Side-chain swaps in a minibinder against a ricin-type beta-trefoil lectin

The target is a ricin-type beta-trefoil lectin protein from Streptomycetaceae.

Target sequence: MTRTLSRIAATSAGLLLAAGTALITAPSASAITSGQQHNVASGKCLGIYGNVSDNGQDAIQWDCNGNADQNWDYTGVGGGYYQLKNGNGKCLGIWASTGVAIQWGCNGNADQKWYIDSSGGSAQLRNGADWNKCLTISGSGNGALAVLAGCNHQSNQLWY

Starting binder sequence: MEFKKFSDLNKERKEKFTKYYNKKMKRHAGVLGKPVPIEEFYEEYVEPFNGDAEKAIEELMSQ

All structures and changes in binding described here are computed predictions, not measurements.

Q: With the starting design as the baseline, what does E40D do in the binder's second helix?

A: Predicted affinity stays about the same, and the swap is not kept. Glu40 rests against the target's Ser97, while Asp40, with the same charge but a shorter reach, makes no lasting contact. That contact appears to contribute little.

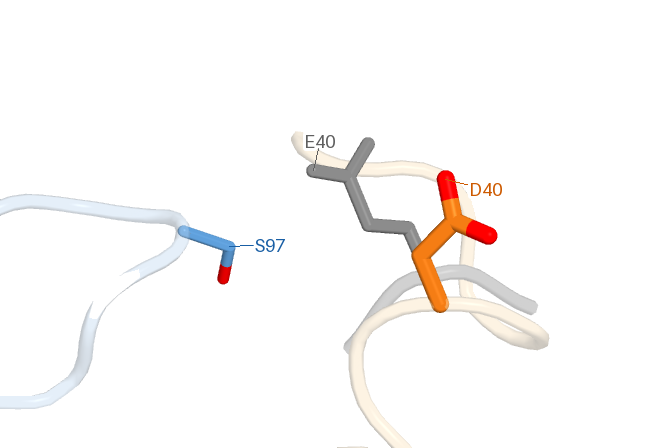
The E40D swap beside target Ser97, with the old side chain in gray, the new one in orange and the target in blue. The close-ups each come from a single predicted structure, whose polar contacts are dashed; the text follows the consensus of the predictions, so the two can differ.

Q: What happens with E44H, a turn further along that helix?

A: The modelled interaction gets weaker, so the baseline stands. Glu44 lies against target Trp95, Ala96 and Ser97, hydrogen bonding to the Trp95 and Ser97 side chains and the backbone of Ala96 and Ser97. The variant cannot be placed reliably on the target, so its contacts are unknown. A histidine ring is probably a poor substitute for a carboxylate that accepts several hydrogen bonds at once.

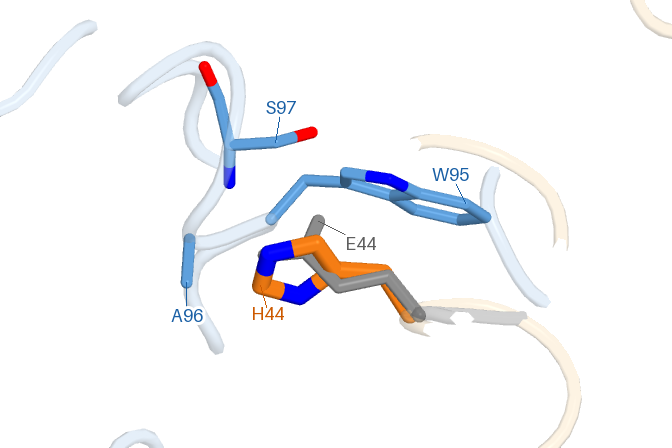
E44H laid onto the baseline's pose, with target Trp95, Ala96 and Ser97.

Q: How does P48L, near the end of the second helix, fare?

A: Predicted binding is essentially unchanged, and proline stays. Pro48 touches the target's Trp104. Leu48 also reaches target Trp95 and Ile102, and its backbone hydrogen bonds to Trp104. Elsewhere, binder Tyr20 and Lys24 meet Trp95, while binder Glu40 and Gln63 lose their contacts. A broader hydrophobic contact at this position brings no net benefit.

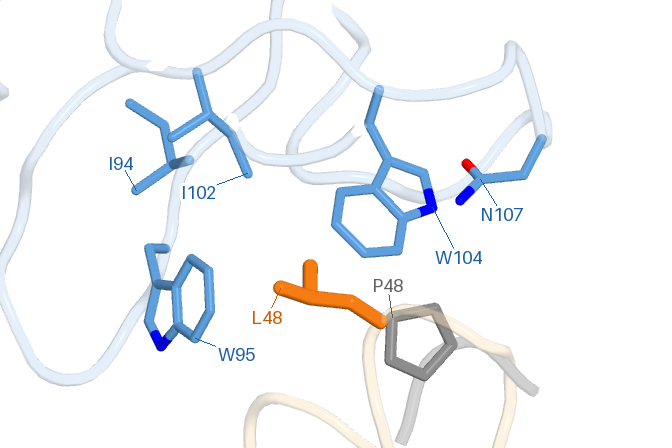
P48L among target Ile94, Trp95, Ile102, Trp104 and Asn107.

Q: What does R27M do in the first helix?

A: It leaves predicted affinity about level and is not carried forward. Arg27 forms a salt bridge with target Asp58, hydrogen bonds to Gln57 and leans on Tyr49. Uncharged Met27 retains only the Tyr49 contact, while binder His28 gains a hydrogen bond to target Thr98. The arginine's polar contacts may be worth little in competition with water, or the new bond may offset their loss.

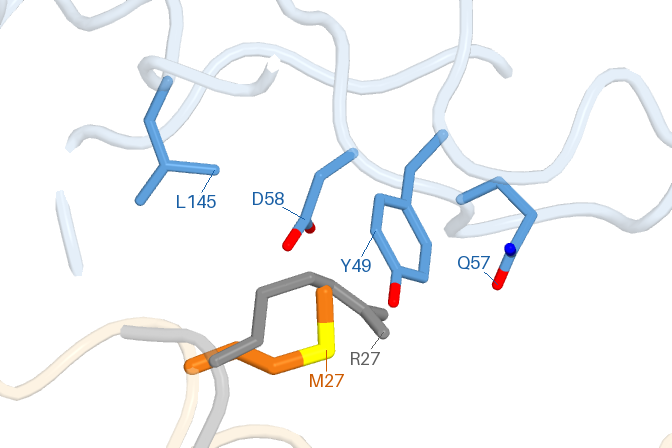
R27M with target Tyr49, Gln57, Asp58 and Leu145.

Q: What follows from P48H, which puts histidine in place of the second helix's proline?

A: Predicted affinity increases greatly, and this variant becomes the baseline. His48 lies against both Trp95 and Trp104 of the target, and its backbone hydrogen bonds to Trp104 and Asn107. Among other shifts, binder Tyr20 meets Trp95, the backbone of binder Glu47 bonds to target Asn109, and binder Arg27 loses its bond to target Gln57.

Leucine also reaches both tryptophans and bonds to Trp104, so those contacts alone are unlikely to explain the gain. Histidine's flat, polar ring may fit better beside the indole rings and help settle the end of the helix against the target's Asn107 loop.

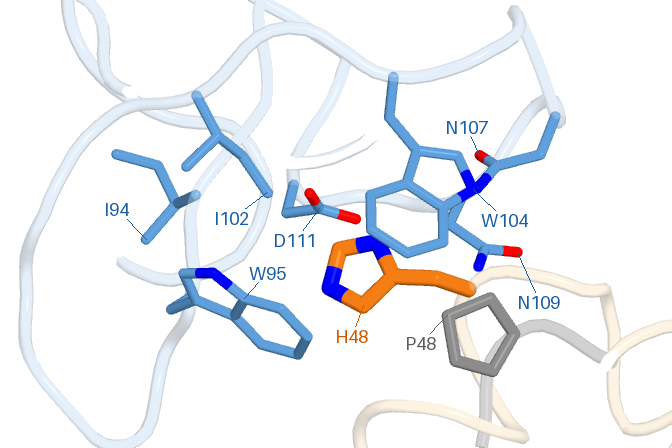
P48H with nearby target residues, including Trp95, Trp104, Asn107 and Asn109.

Q: What is the effect of L32T, in the loop after the first helix?

A: This swap is predicted to weaken binding, so leucine remains. Both side chains touch target Thr98, but in the variant the neighbouring binder Val31 trades target Leu145 for Val100. The shorter, more polar threonine may cover the surface less well and change how the loop sits.

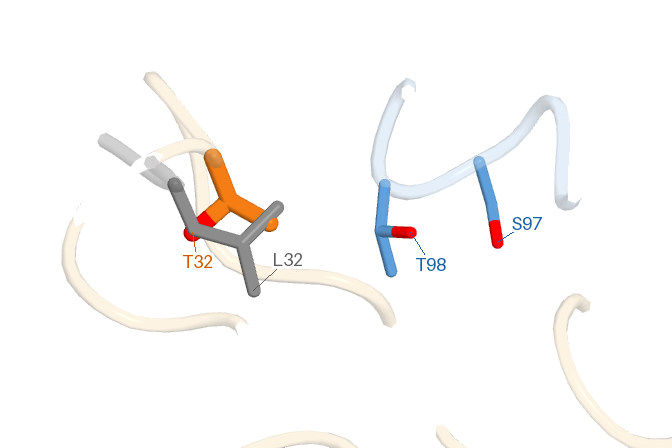
L32T next to target Ser97 and Thr98.

Q: How does the binder respond to H48Y, an exchange of one aromatic ring for another?

A: The modelled interaction gets much weaker, and His48 is retained. Tyr48 still touches target Trp95 and Trp104 and adds hydrogen bonds to the backbone of Ile94 and Ala96. However, its own backbone no longer bonds to target Asn107, binder Tyr20 leaves Trp95, and binder Tyr45 leaves Trp104. The larger ring seems to make its new bonds at the expense of the surrounding fit.

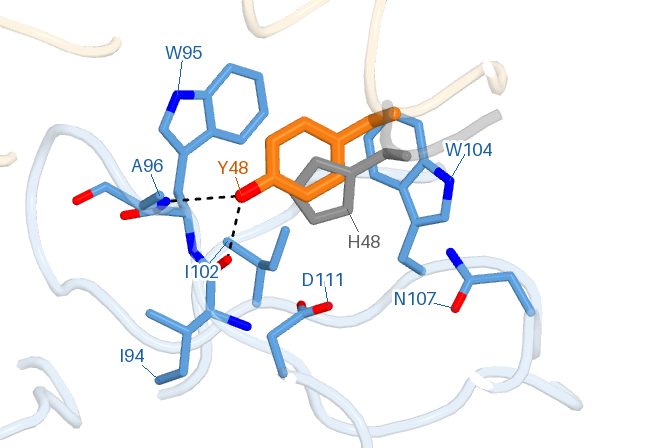
H48Y with nearby target residues, including Ile94, Trp95, Ala96, Trp104 and Asn107.

Q: What about Y20F, which removes a hydroxyl group in the first helix?

A: Predicted affinity decreases, and the baseline keeps its tyrosine. Either ring rests on target Trp95, and the variant even regains contacts from binder Arg27 to target Gln57 and from binder His28 to target Asp58. The Tyr20 hydroxyl has no modelled bond to the target, so the contacts do not explain this result.

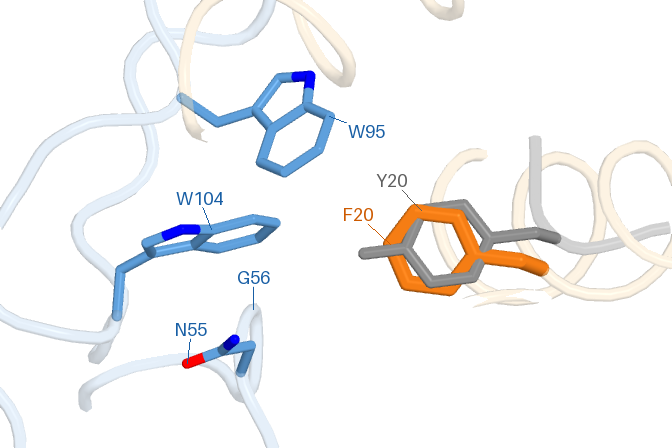
Y20F with target Asn55, Gly56, Trp95 and Trp104.

Q: What does Y45I do in the second helix?

A: It is predicted to weaken binding sharply and is dropped. Tyr45 spans target Trp95 and Trp104, whereas Ile45 reaches only Trp95. Binder Tyr20 also loses Trp95, and binder Glu47 loses its backbone bond to target Asn109. Gains at binder Arg27 and His28 do not compensate. A short, branched side chain apparently cannot bridge the tryptophans as a broad ring does.

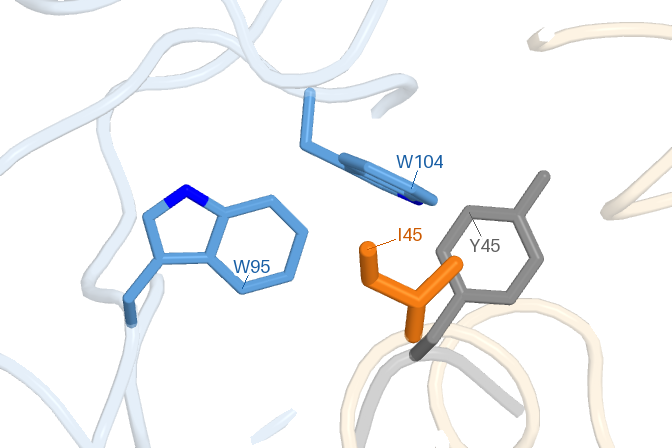
Y45I beside target Trp95 and Trp104.

Q: What happens when E44D shortens the acidic side chain at binder position 44?

A: The modelled interaction gets stronger, and Asp44 joins His48 in the baseline. Asp44 preserves the hydrogen bonds to the backbone of target Ala96 and Ser97 and to the Ser97 side chain, and now packs against Ser97 as well as Trp95 and Ala96. Binder Val36 and Phe41 gain contact with target Thr98 as binder His28 loses it, and binder Glu40 returns to Ser97. Unlike histidine, aspartate keeps the carboxylate, and its shorter reach plausibly draws the helix closer to this target loop.

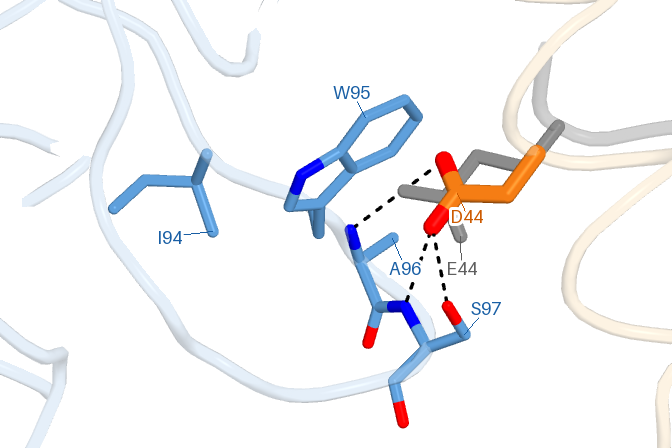
E44D with target Ile94, Trp95, Ala96 and Ser97.

Q: How does F41G, also in the second helix, fare?

A: Predicted affinity decreases steeply, so Phe41 stays. Its ring lies against target Trp95 and Thr98, and glycine has no side chain to put there. No dependable bound arrangement emerges for the variant. Lost packing is a likely cause, though glycine's flexibility could also loosen the helix.

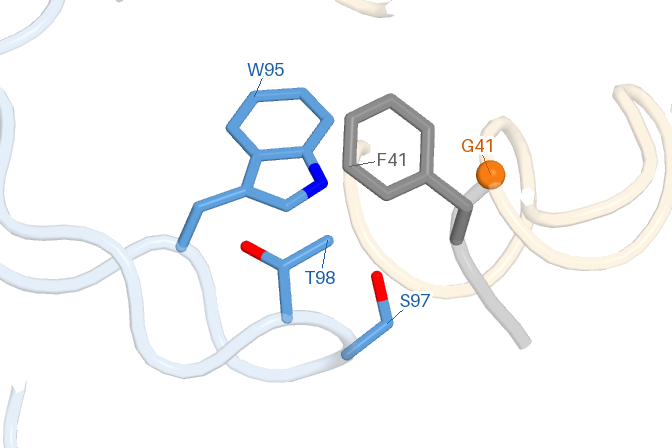
F41G with target Trp95, Ser97 and Thr98.

Q: What comes of N50G, in the loop after the second helix?

A: The modelled interaction is about as strong as before, and the baseline is unchanged. Asn50 hydrogen bonds to the backbone of target Asn107 and to Asn109, while Gly50 has no persistent contact. These bonds may add little because water can satisfy the same groups.

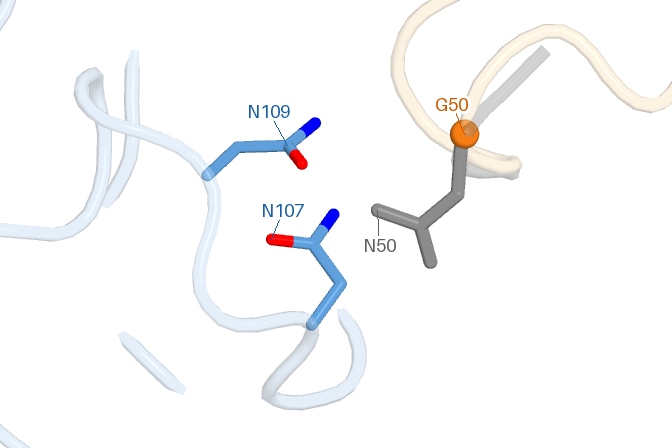
N50G near target Asn107 and Asn109.

Q: What does F41Q do, with an amide replacing the ring?

A: The swap is predicted to weaken binding greatly and is set aside. As with glycine, the variant's position on the target is too uncertain to assign contacts. Glutamine generally suits helices, so flexibility alone is unlikely to explain both results. The simpler inference is that the binder needs Phe41's large nonpolar ring, to cover target Trp95 and Thr98 and perhaps to support its own fold.

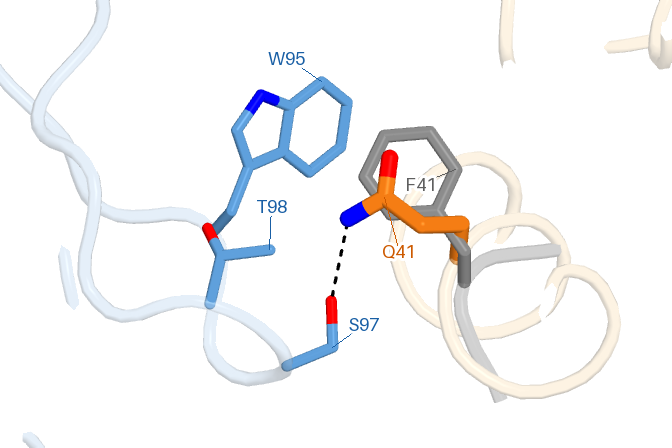
F41Q with target Trp95, Ser97 and Thr98.

Q: What is the effect of Y45M, which puts a flexible side chain at binder position 45?

A: The modelled interaction gets weaker, and tyrosine is kept. Met45 touches target Trp95 but gives up Trp104, and a new contact between binder Glu59 and target Asn55 does not make up the difference. Isoleucine loses the same tryptophan, which supports the idea that this position needs to span both.

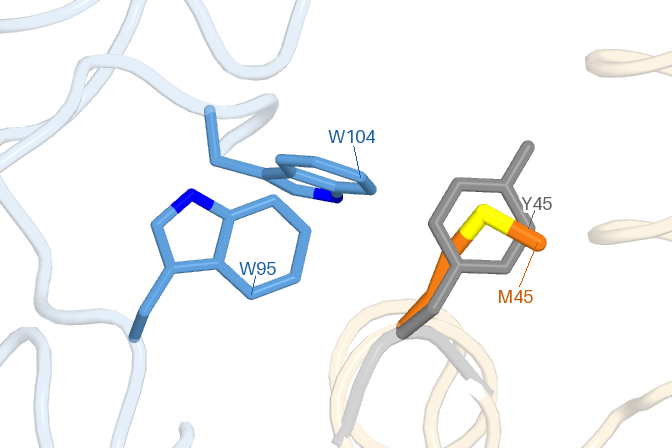
Y45M beside target Trp95 and Trp104.

Q: How does E43D, in the second helix, compare with the baseline?

A: Predicted affinity holds steady, and the swap is not adopted. Neither Glu43 nor Asp43 stays in contact with the target. The same shortening matters next door at position 44, presumably because that carboxylate is anchored to the target.

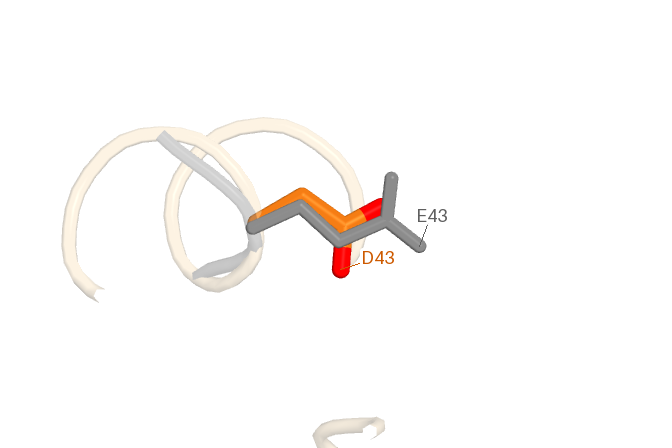
E43D, with no target residue near enough to be drawn.

Q: What happens with V36H, in the loop leading into the second helix?

A: Predicted affinity decreases, so valine remains. Val36 sits against target Ser97 and Thr98. His36 keeps both contacts and adds a hydrogen bond to the Ser97 backbone, but binder Glu40 loses touch with Ser97. Since E40D loses that contact without a penalty, the likelier cause is histidine's bulk or the cost of removing water from its polar ring.

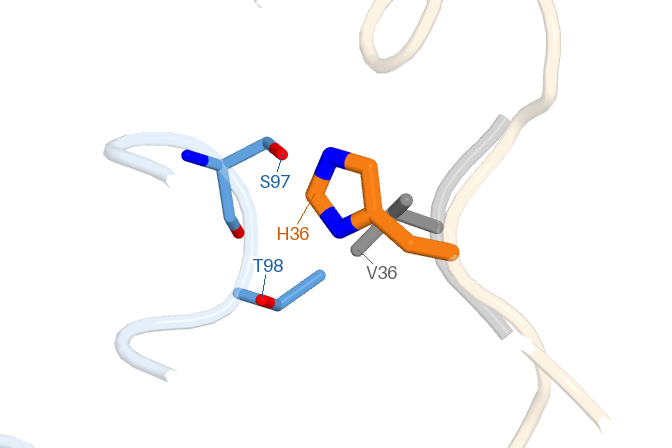
V36H next to target Ser97 and Thr98.

Q: What does the charge reversal K5E do near the binder's amino terminus?

A: It makes no appreciable difference to predicted binding, and Lys5 stays. This loop position has no regular contact with the target as either lysine or glutamate, which probably explains the indifference to charge.

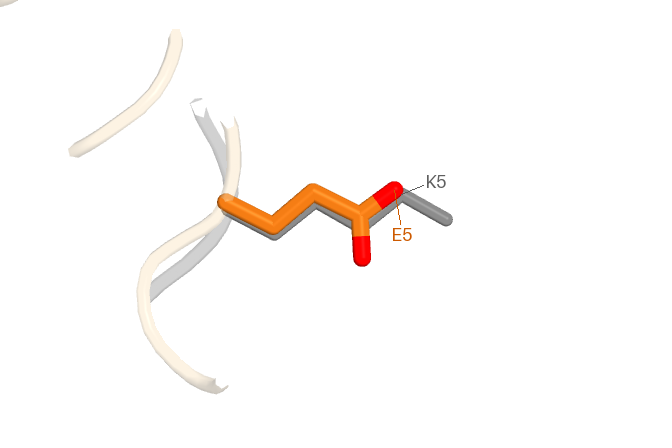
K5E, with no target residue close enough to show.

Q: What follows from E47D, in the second helix?

A: The modelled interaction keeps about the same strength, and the baseline stands. Both Glu47 and Asp47 hydrogen bond to target Asn109 through their backbone, a contact that should depend little on side-chain length.

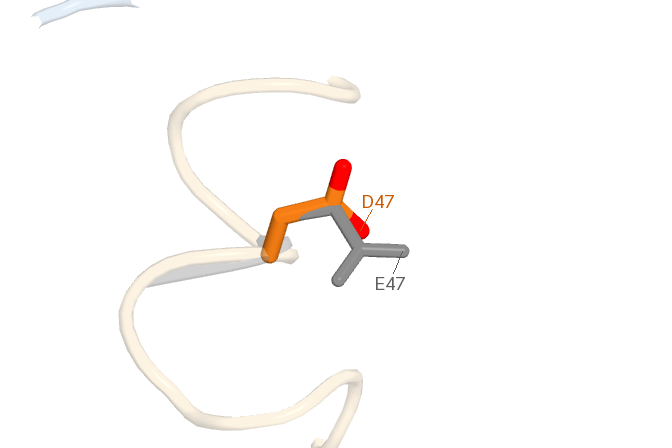
E47D, shown without any target residue.

The best design overall carries P48H and E44D, and its predicted affinity increases greatly over that of the starting design.

Final binder sequence: MEFKKFSDLNKERKEKFTKYYNKKMKRHAGVLGKPVPIEEFYEDYVEHFNGDAEKAIEELMSQ

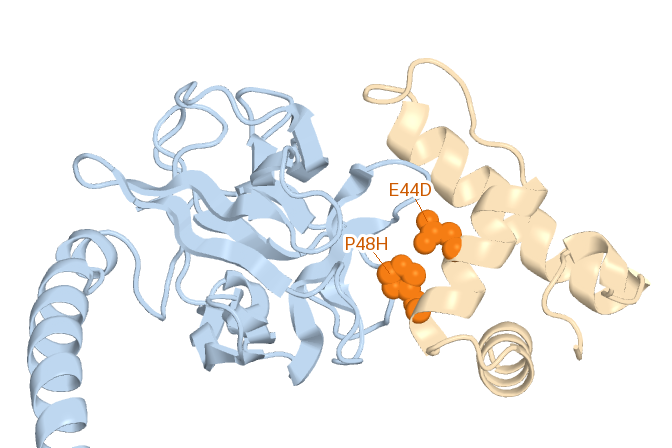
The whole final complex, with the target in pale blue, the binder in pale orange and the side chains changed by E44D and P48H as orange spheres.

The predictions favor a binder that surrounds the target's Trp95 and Trp104 with well-fitted rings, mostly from its second helix. That means phenylalanine at binder position 41, tyrosine at 45 to span both tryptophans, and tyrosine at 20 from the first helix. At 48 they favor compact, polar histidine, since leucine does no better than proline and tyrosine does far worse than histidine. At 44 they favor a short carboxylate bonded to the target's Ala96 and Ser97, with nonpolar binder Leu32 and Val36 resting on the same loop around Thr98.

Binder Lys24, Arg27 and His28 engage target Asp58, although the charge at 27 appears dispensable and the other two are untested. The swaps tried at binder positions 5, 40, 43, 47 and 50 leave predicted affinity about the same. The predictions argue against removing the rings at 41 or 45, the hydroxyl at 20 or the carboxylate at 44, against polar replacements at 32 and 36, and against accepting a bulkier side chain at 36 or 48 just because it adds hydrogen bonds.